# Changing a minibinder against a DUF4440 domain-containing protein

The target was a DUF4440 domain-containing protein from an unclassified Phenylobacterium.

Target sequence, possibly one domain of the protein: MRMIAELALAAALTSAAPSSDTGASAASRLAAAYAEGLKSASLDTLNSAFAPDGSFFSRDENGRLRRQSFSAALPTWVDGPDPTVRFDVQRIENPTDQLASVTGRLRMATRCYQDQLLLMRLASGWRIVAKTTEQIPCTEALPPRD

Starting binder sequence: GPDVEKMTPAELREELRRKLRRLLRKNGADPDDPDIAQTVEQGVAGALQDLLQEARESGKGVTRPLVARFLRIIARMAKSIAKAHQ

In silico complex, binder last:
């Protein structure tokens, strides 16, 4: 009887194969691409990690929410290489096989940030679809001791 | 061209917007498309905020080299936005 095999085959007709990455491994890889893109001032590297229609959220000068698509925001982040860039991952969460998040601290030459990144497994692969950020003193951005 | 060091923030905003819209057309994107128009305003606002923050932190105010650098950022932004909406 071939009915069971045909049902299993029909269930396997979904989209192109997703990345073999778990959400946790994708989170590590995308965080590294984020840091490397800033370090080398590579818009191509950043575009490989961020969804262009995703959102960068920040606060304006009056403390109100500002939203930019990554297509508009990423070009403002790359204005020359910064070899001092480090991104120290504080936490990775992977609540489902489609969703992940990264909490981490970005250190740059003169500015430091507390970041939260939301990741989704899209048809194009795992991507950062949202970022929230707060500028923090660089003394707070020191990595924890091992 | 215009004396950018004497421009008000509102005049700088208009100059950045005008340049971004022109470059979007050059890259084959319609800056009057509602989705693109929203992205343009968000991008111009963000770029202006960054420009003015750097001018304040440097202590030199708005200088010709600073504005020239942000016009290059606007050019990259035009290409990025156009590609995202192709």
């Amino acid at each position: 009887m071939r009915m069971i095999a045909e049902l299993a085959l029909a269930a396997a007709l979904t989209s192109a194969a997703p990345s073999s990455d778990t959400g946790a491994s994708a989170a590590s890889r995308l965080a590294a691409a984020y840091a490397e893109g800033l370090k080398s001032a590579s818009l191509d590297t950043l575009n490989s990690a961020f969804a262009p229609d995703g959102s960068f959220f920040s606060r304006d000068e009056n403390g109100r929410l500002r939203r930019q698509s990554f297509s508009a925001a990423l070009p403002t982040w790359v204005d020359g290489p910064d070899p001092t860039v480090r991104f120290d991952v504080q936490r990775i969460e992977n609540p489902t096989d489609q969703l992940a998040s990264v909490t981490g601290r970005l250190r740059m030459a003169t500015r430091c940030y507390q970041d939260q990144l939301l990741l989704m497994r899209l048809a194009s692969g795992w991507r950062i679809v949202a970022k929230t950020t707060e500028q923090i003193p660089c003394t707070e951005a020191l990595p924890p001791r091992d | 061209g215009p004396d950018v060091e004497k421009m008000t923030p509102a005049e700088l905003r208009e100059e950045l917007r005008r340049k971004l819209r022109r470059l979007l057309r050059k890259n084959g994107a319609d800056p009057d498309d509602p989705d693109i128009a929203q992205t343009v305003e968000q991008g111009v606002a963000g770029a202006l905020q960054d420009l003015l923050q750097e001018a304040r932190e440097s202590g030199k105010g708005v200088t010709r080299p600073l504005v020239a650098r942000f016009l290059r950022i606007i050019a990259r932004m035009a290409k990025s936005i156009a590609k995202a909406h192709q």

All structures and effects on binding described here were predicted by computer, not measured.

## Q49N

Q49N was predicted to weaken binding sharply relative to the starting design, which served as the first reference. Q49, in the binder's second helix, had formed a hydrogen bond with target R66, whereas the asparagine design could not be placed reliably on the target. Asparagine keeps the amide but is one carbon shorter, which may have made that bond harder to form.

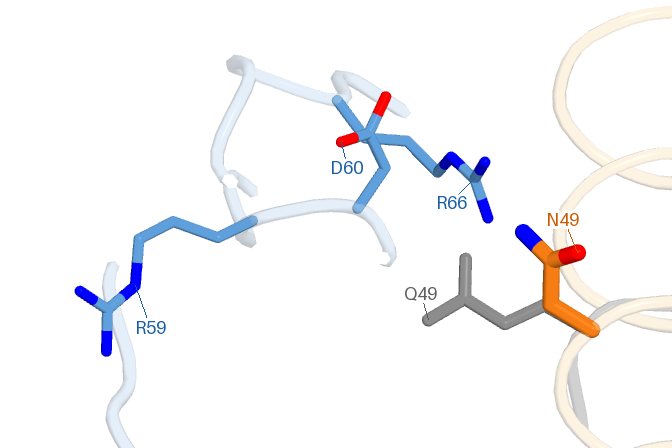
Q49N overlaid on the reference pose near target R59, D60 and R66, with the old side chain gray, the new one orange and target residues blue. These views use one predicted model apiece and draw its polar contacts as dashes; the text counts only contacts that most of the models share.

## Q42F

Q42F ranked far lower than the reference. Binder Q42, also in helix 2, had rested against target R67 and Q68 and hydrogen-bonded to R67. With phenylalanine, no dependable binding arrangement emerged. A rigid ring that cannot make the amide's hydrogen bond was probably a poor match for this polar strand.

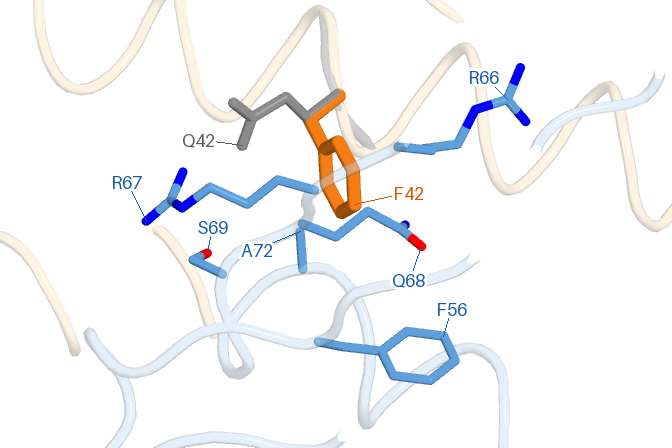
Q42F overlaid on the reference pose, with target F56, R66 to S69 and A72.

## I81T

I81T was expected to hurt considerably. In the binder's third helix, I81 had nestled against S71 and A72 of a target helix, and the threonine design's position on the target was uncertain. Threonine is branched like isoleucine but smaller and polar, so it likely supplied too little hydrophobic surface.

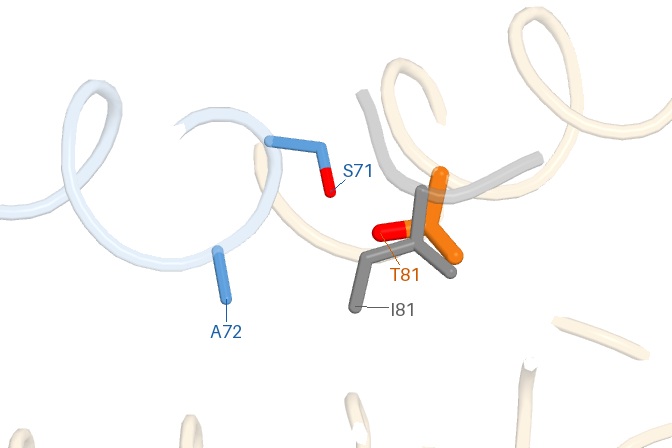
I81T overlaid on the reference pose beside target S71 and A72.

## I81W

A large destabilization of the complex was predicted for I81W. The fit of binder I81 against target S71 and A72 again gave way to an unreliable model. Tryptophan is hydrophobic but much bulkier, and together with the threonine result this suggested a site suited to a nonpolar side chain of moderate size.

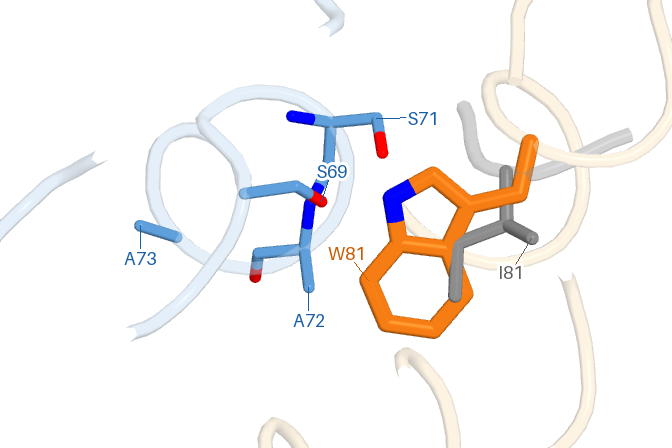
I81W overlaid on the reference pose, with target S69, S71, A72 and A73.

## G43A

G43A ranked well below the reference. Binder G43, in helix 2, had only grazed target Q68 and A72, yet adding a methyl group left the complex without a well-defined arrangement. Alanine usually favors a helix more than glycine does, so the likelier problem was a lack of room where the two proteins approached each other.

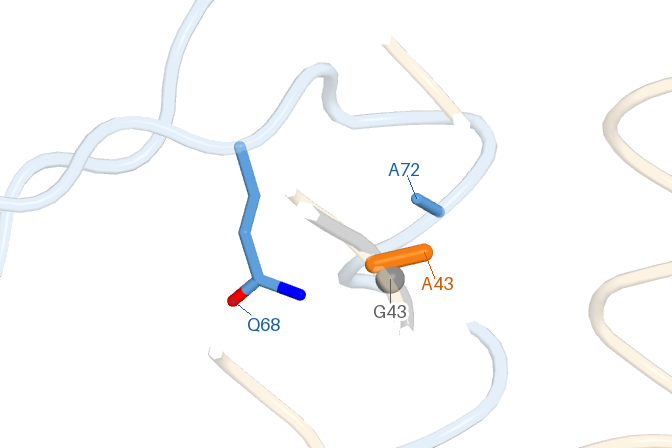
G43A with target Q68 and A72.

## E15Y

E15Y was predicted to strengthen binding, and this design became the reference. Position 15 lay in the binder's first helix, where neither glutamate nor tyrosine made persistent contact with the target. Trading a negative charge for an aromatic ring may have affected the binder itself, but the contacts did not explain the gain.

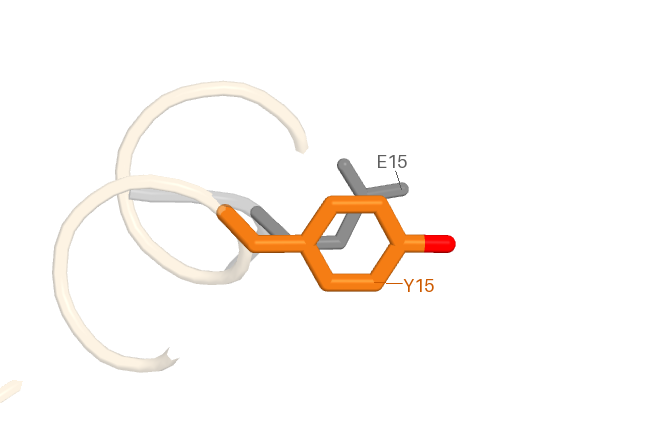
E15Y, with no target residue close enough to be drawn.

## R69K

R69K was predicted to destabilize the complex severely relative to the E15Y reference. Binder R69, in helix 3, had lain against D79 in a target loop and formed a salt bridge with it. Lysine preserved the charge, but its design found no convincing placement. The longer reach and broad guanidinium group of arginine were probably important for engaging the carboxylate.

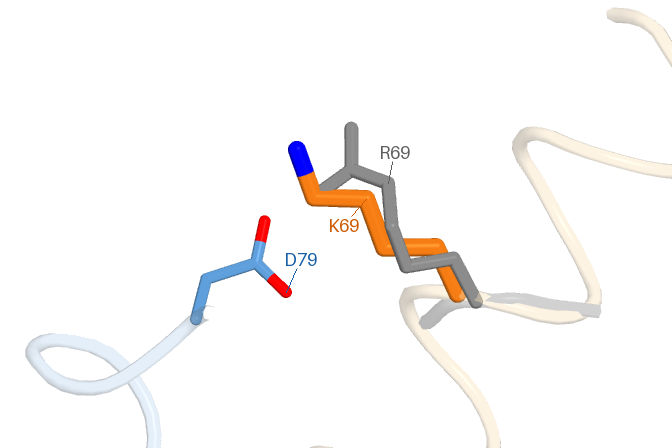
R69K overlaid on the reference pose near target D79.

## T39N

T39N ranked much lower. Binder T39, in helix 2, had brushed target S69, S71 and A72, whereas asparagine was modelled against target L43 instead. This switch of neighbors suggested that the binder had shifted, perhaps because the longer, more polar amide did not fit where the compact threonine had sat.

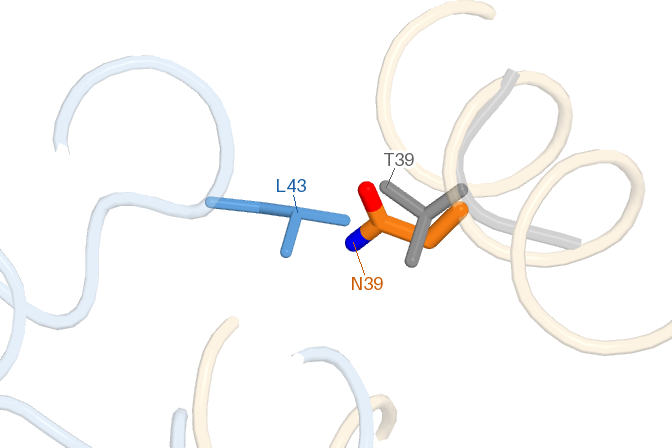
T39N beside target L43, with the reference binder overlaid on the variant's pose.

## Q53R

Q53R was expected to hurt binding badly. Binder Q53, in helix 2, had made only glancing contact with target R111 and Q135, and the arginine design could not be positioned with confidence. A longer, positively charged side chain may have been repelled by target R111, which was also the salt-bridge partner of binder E57.

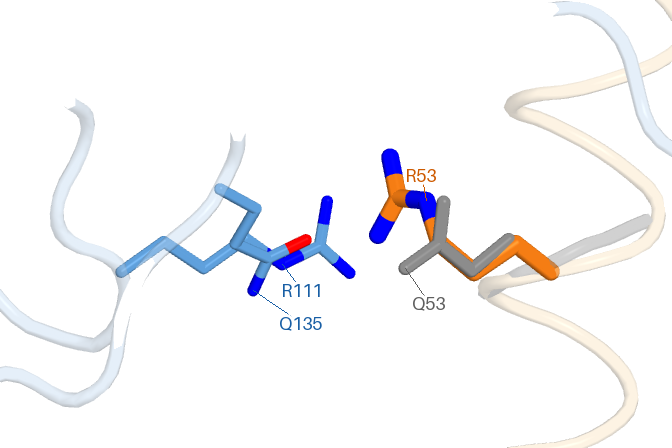
Q53R overlaid on the reference pose, with target R111 and Q135.

## K19E

K19E ranked higher and was carried forward, making E15Y/K19E the reference. Neither lysine nor glutamate at this site in binder helix 1 touched the target consistently. The charge reversal might have suited a target face bearing several arginines, or the binder's own nearby basic residues, but no direct contact accounted for the result.

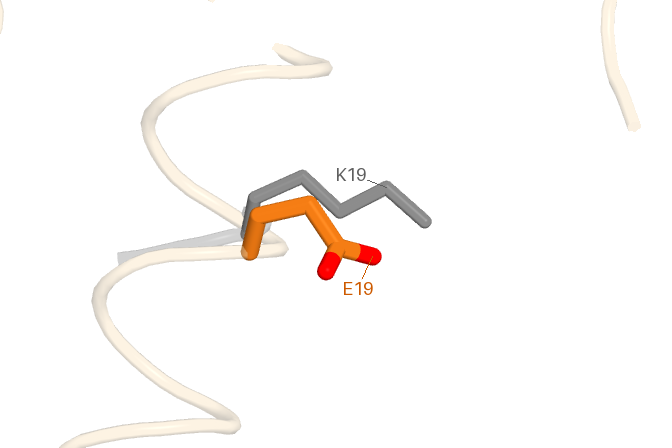
K19E, with no target residue within drawing range.

## Q49M

Q49M was predicted to weaken binding greatly. In the current reference, binder Q49 leaned against target D60 and hydrogen-bonded to target R66. Methionine kept neither interaction and only skimmed target S69, with the binder in a different orientation. Since methionine roughly matches glutamine in length, the loss probably reflected the absence of a good hydrogen-bond acceptor for R66.

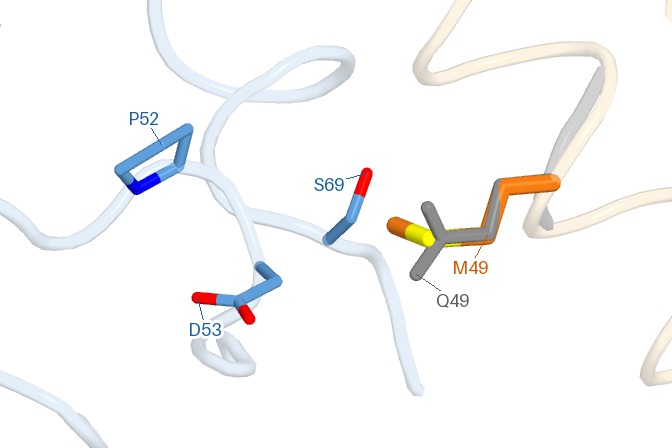
Q49M with target P52, D53 and S69, and the reference binder overlaid on the variant's pose.

## Q86A

Q86A ranked lower than the reference. This was the binder's last residue, just beyond helix 3, and it had no lasting contact with the target as either glutamine or alanine. The interface offered no explanation for the drop.

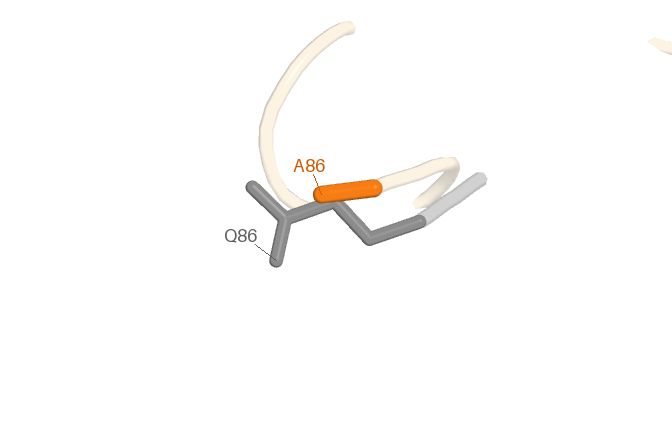
Q86A, with no target residue near enough to show.

## K26E

K26E was predicted to destabilize the complex substantially. Neither side chain at this position in binder helix 1 engaged the target, but interactions disappeared elsewhere. Binder Q49 lost its hydrogen bond to target R66, binder R69 its close packing with target D79, and binder S80 its hydrogen bond to the backbone of target S71.

The effect thus appeared to be indirect, perhaps through altered packing of the binder's helices. Set beside K19E, it also showed that extra negative charge was not a general route to a higher rank.

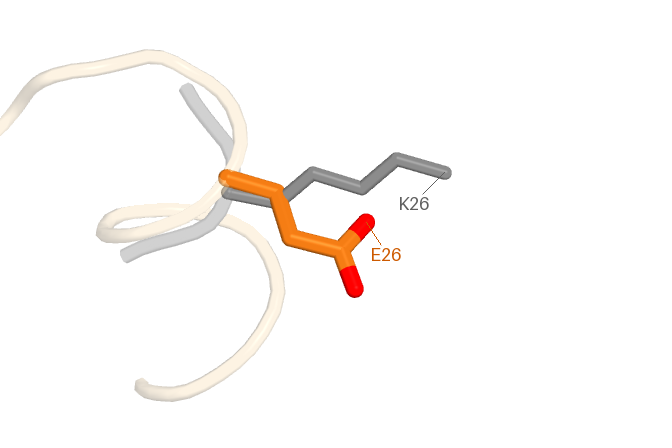
K26E, with no target residue close enough to appear.

## R76K

A steep loss of binding strength was predicted for R76K. In the reference, binder R76 in helix 3 donated a hydrogen bond to the backbone of target P75 and formed a salt bridge with target D79. The lysine design had no trustworthy bound arrangement. As at binder position 69, charge alone seemed insufficient, possibly because a guanidinium group can span neighboring acceptors more readily than an amine can.

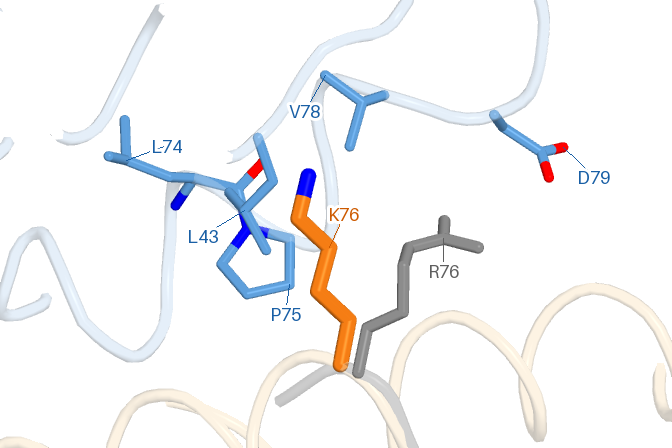
R76K overlaid on the reference pose, with target L43, L74, P75, V78 and D79.

## A84R

A84R ranked far below the reference. Binder A84, near the end of helix 3, had set its methyl group against P52 in a target loop, while the arginine design's placement remained unresolved. A long, charged side chain probably could not be accommodated at this close, nonpolar contact.

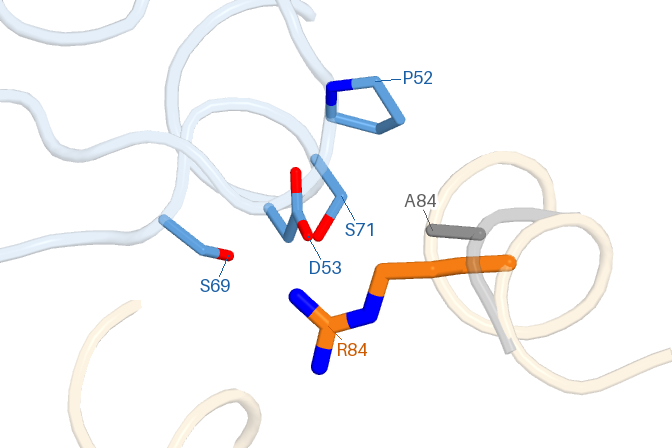
A84R overlaid on the reference pose, with target P52, D53, S69 and S71.

## I73V

I73V was expected to hurt. Binder I73, in helix 3, sat against target T76, and valine retained that contact. Valine has the same branching but one carbon fewer, so it probably filled the space less completely, which would explain a loss milder than those seen at the other helix 3 contacts.

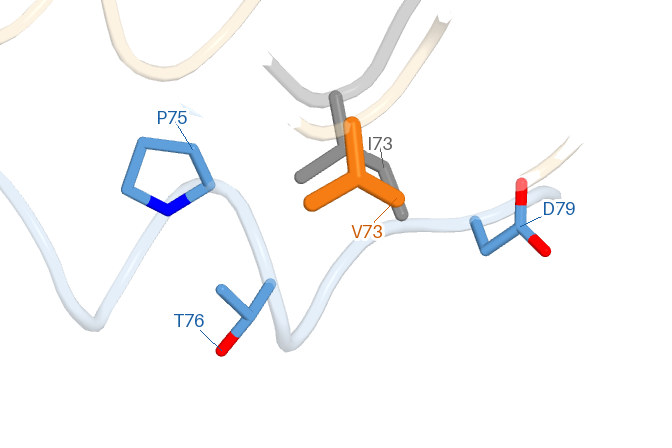
I73V with target P75, T76 and D79.

## Q49D

Q49D was predicted to stabilize the complex, and E15Y/K19E/Q49D became the reference. Binder Q49 had touched target D60 and hydrogen-bonded to target R66. Aspartate gave up the D60 contact, but lay against R66 and formed a salt bridge with it.

Asparagine, of almost the same size, had ranked far lower in the starting background, so shortening alone was unlikely to be the benefit. The changes at this position suggested that target R66 needed an oxygen-bearing partner: a neutral amide served if it had glutamine's reach, and a shorter side chain did better if it was negatively charged.

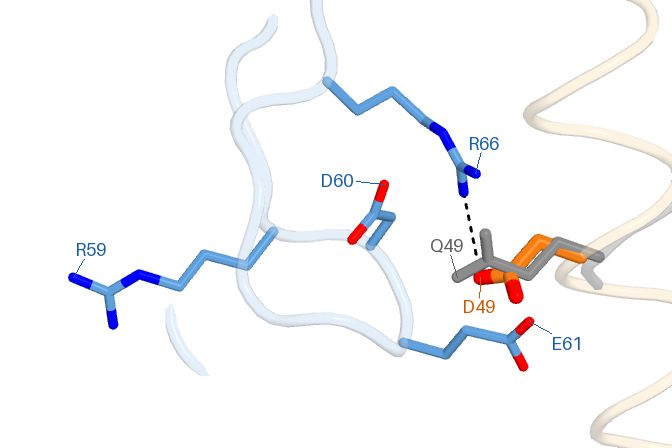
Q49D with target R59, D60, E61 and R66.

## G43M

G43M ranked far lower than the new reference. The light contact of binder G43 with target Q68 and A72 was replaced by a model too uncertain to interpret. Both small alanine and long, flexible methionine had now fared poorly, supporting the inference that this spot left little room for a side chain.

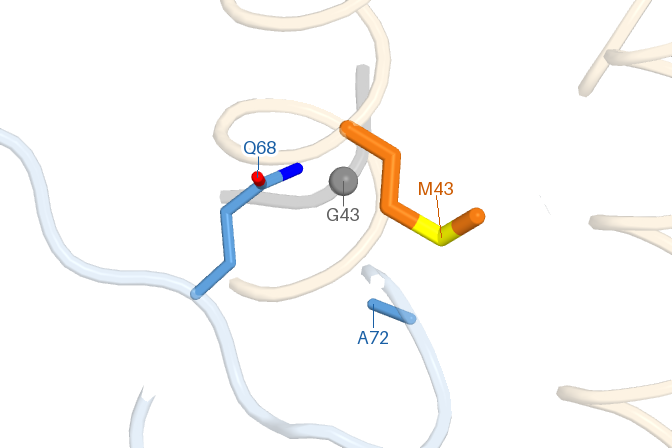
G43M beside target Q68 and A72.

## D35E

D35E was predicted to leave binding essentially unchanged, and the reference was retained. Neither acid at this position in binder helix 2 made sustained contact with the target. Adding one carbon while keeping the charge was apparently tolerated away from the interface.

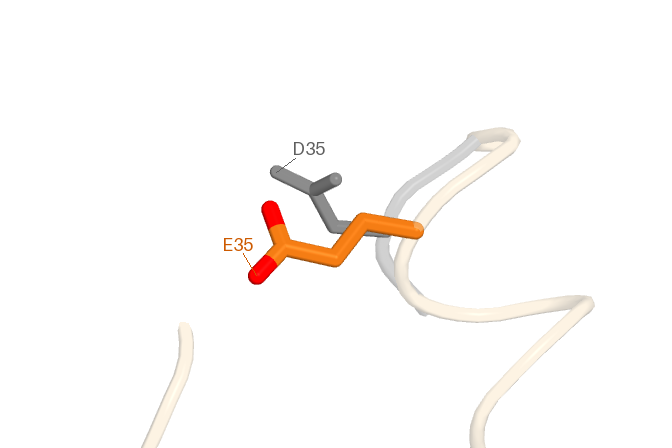
D35E, with no target residue close enough to include.

## E15Y/K19E/Q49D

The best design overall carried E15Y/K19E/Q49D. It ranked far higher than the starting design, and its interface was predicted with confidence. Of the retained changes, only Q49D contacted the target directly.

Final binder sequence: GPDVEKMTPAELREYLRRELRRLLRKNGADPDDPDIAQTVEQGVAGALDDLLQEARESGKGVTRPLVARFLRIIARMAKSIAKAHQ

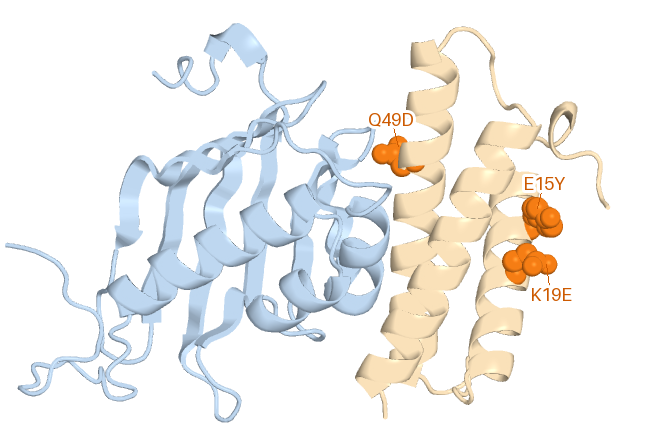
The whole final complex, with the target pale blue, the binder pale orange and side chains that differ from the start shown as orange spheres.

## What the predictions favored for this target

Along binder helix 2, the predictions favored polar and acidic partners for the target's arginines. Binder D49 and E57 formed salt bridges with target R66 and R111, respectively, and binder Q42 rested against target R67 and Q68. Close by, the binder did best with glycine at 43, threonine at 39 and neutral glutamine at 53.

Along helix 3, they favored arginine at binder positions 69 and 76, which in the final design paired with target D79 and the backbone of target V78, respectively. Nonpolar side chains of fitting size covered the adjoining surface: binder I73 met target T76, M77 met target A72 and P75, I81 met target S71 and A72, and A84 met target P52. Binder S80 hydrogen-bonded to the backbone of target S71 and touched target P75. Binder E57, M77 and S80 were never varied, so their roles rested on modelled contacts alone.

The predictions argued against added bulk at binder positions 43, 81 and 84, smaller side chains at 73 and 81, an aromatic ring at 42, asparagine at 39, asparagine or methionine at 49, positive charge at 53, and lysine in place of arginine at 69 or 76. Away from the interface, they favored Y15 and E19 and keeping K26 and Q86 in the binder, for reasons the direct contacts did not reveal.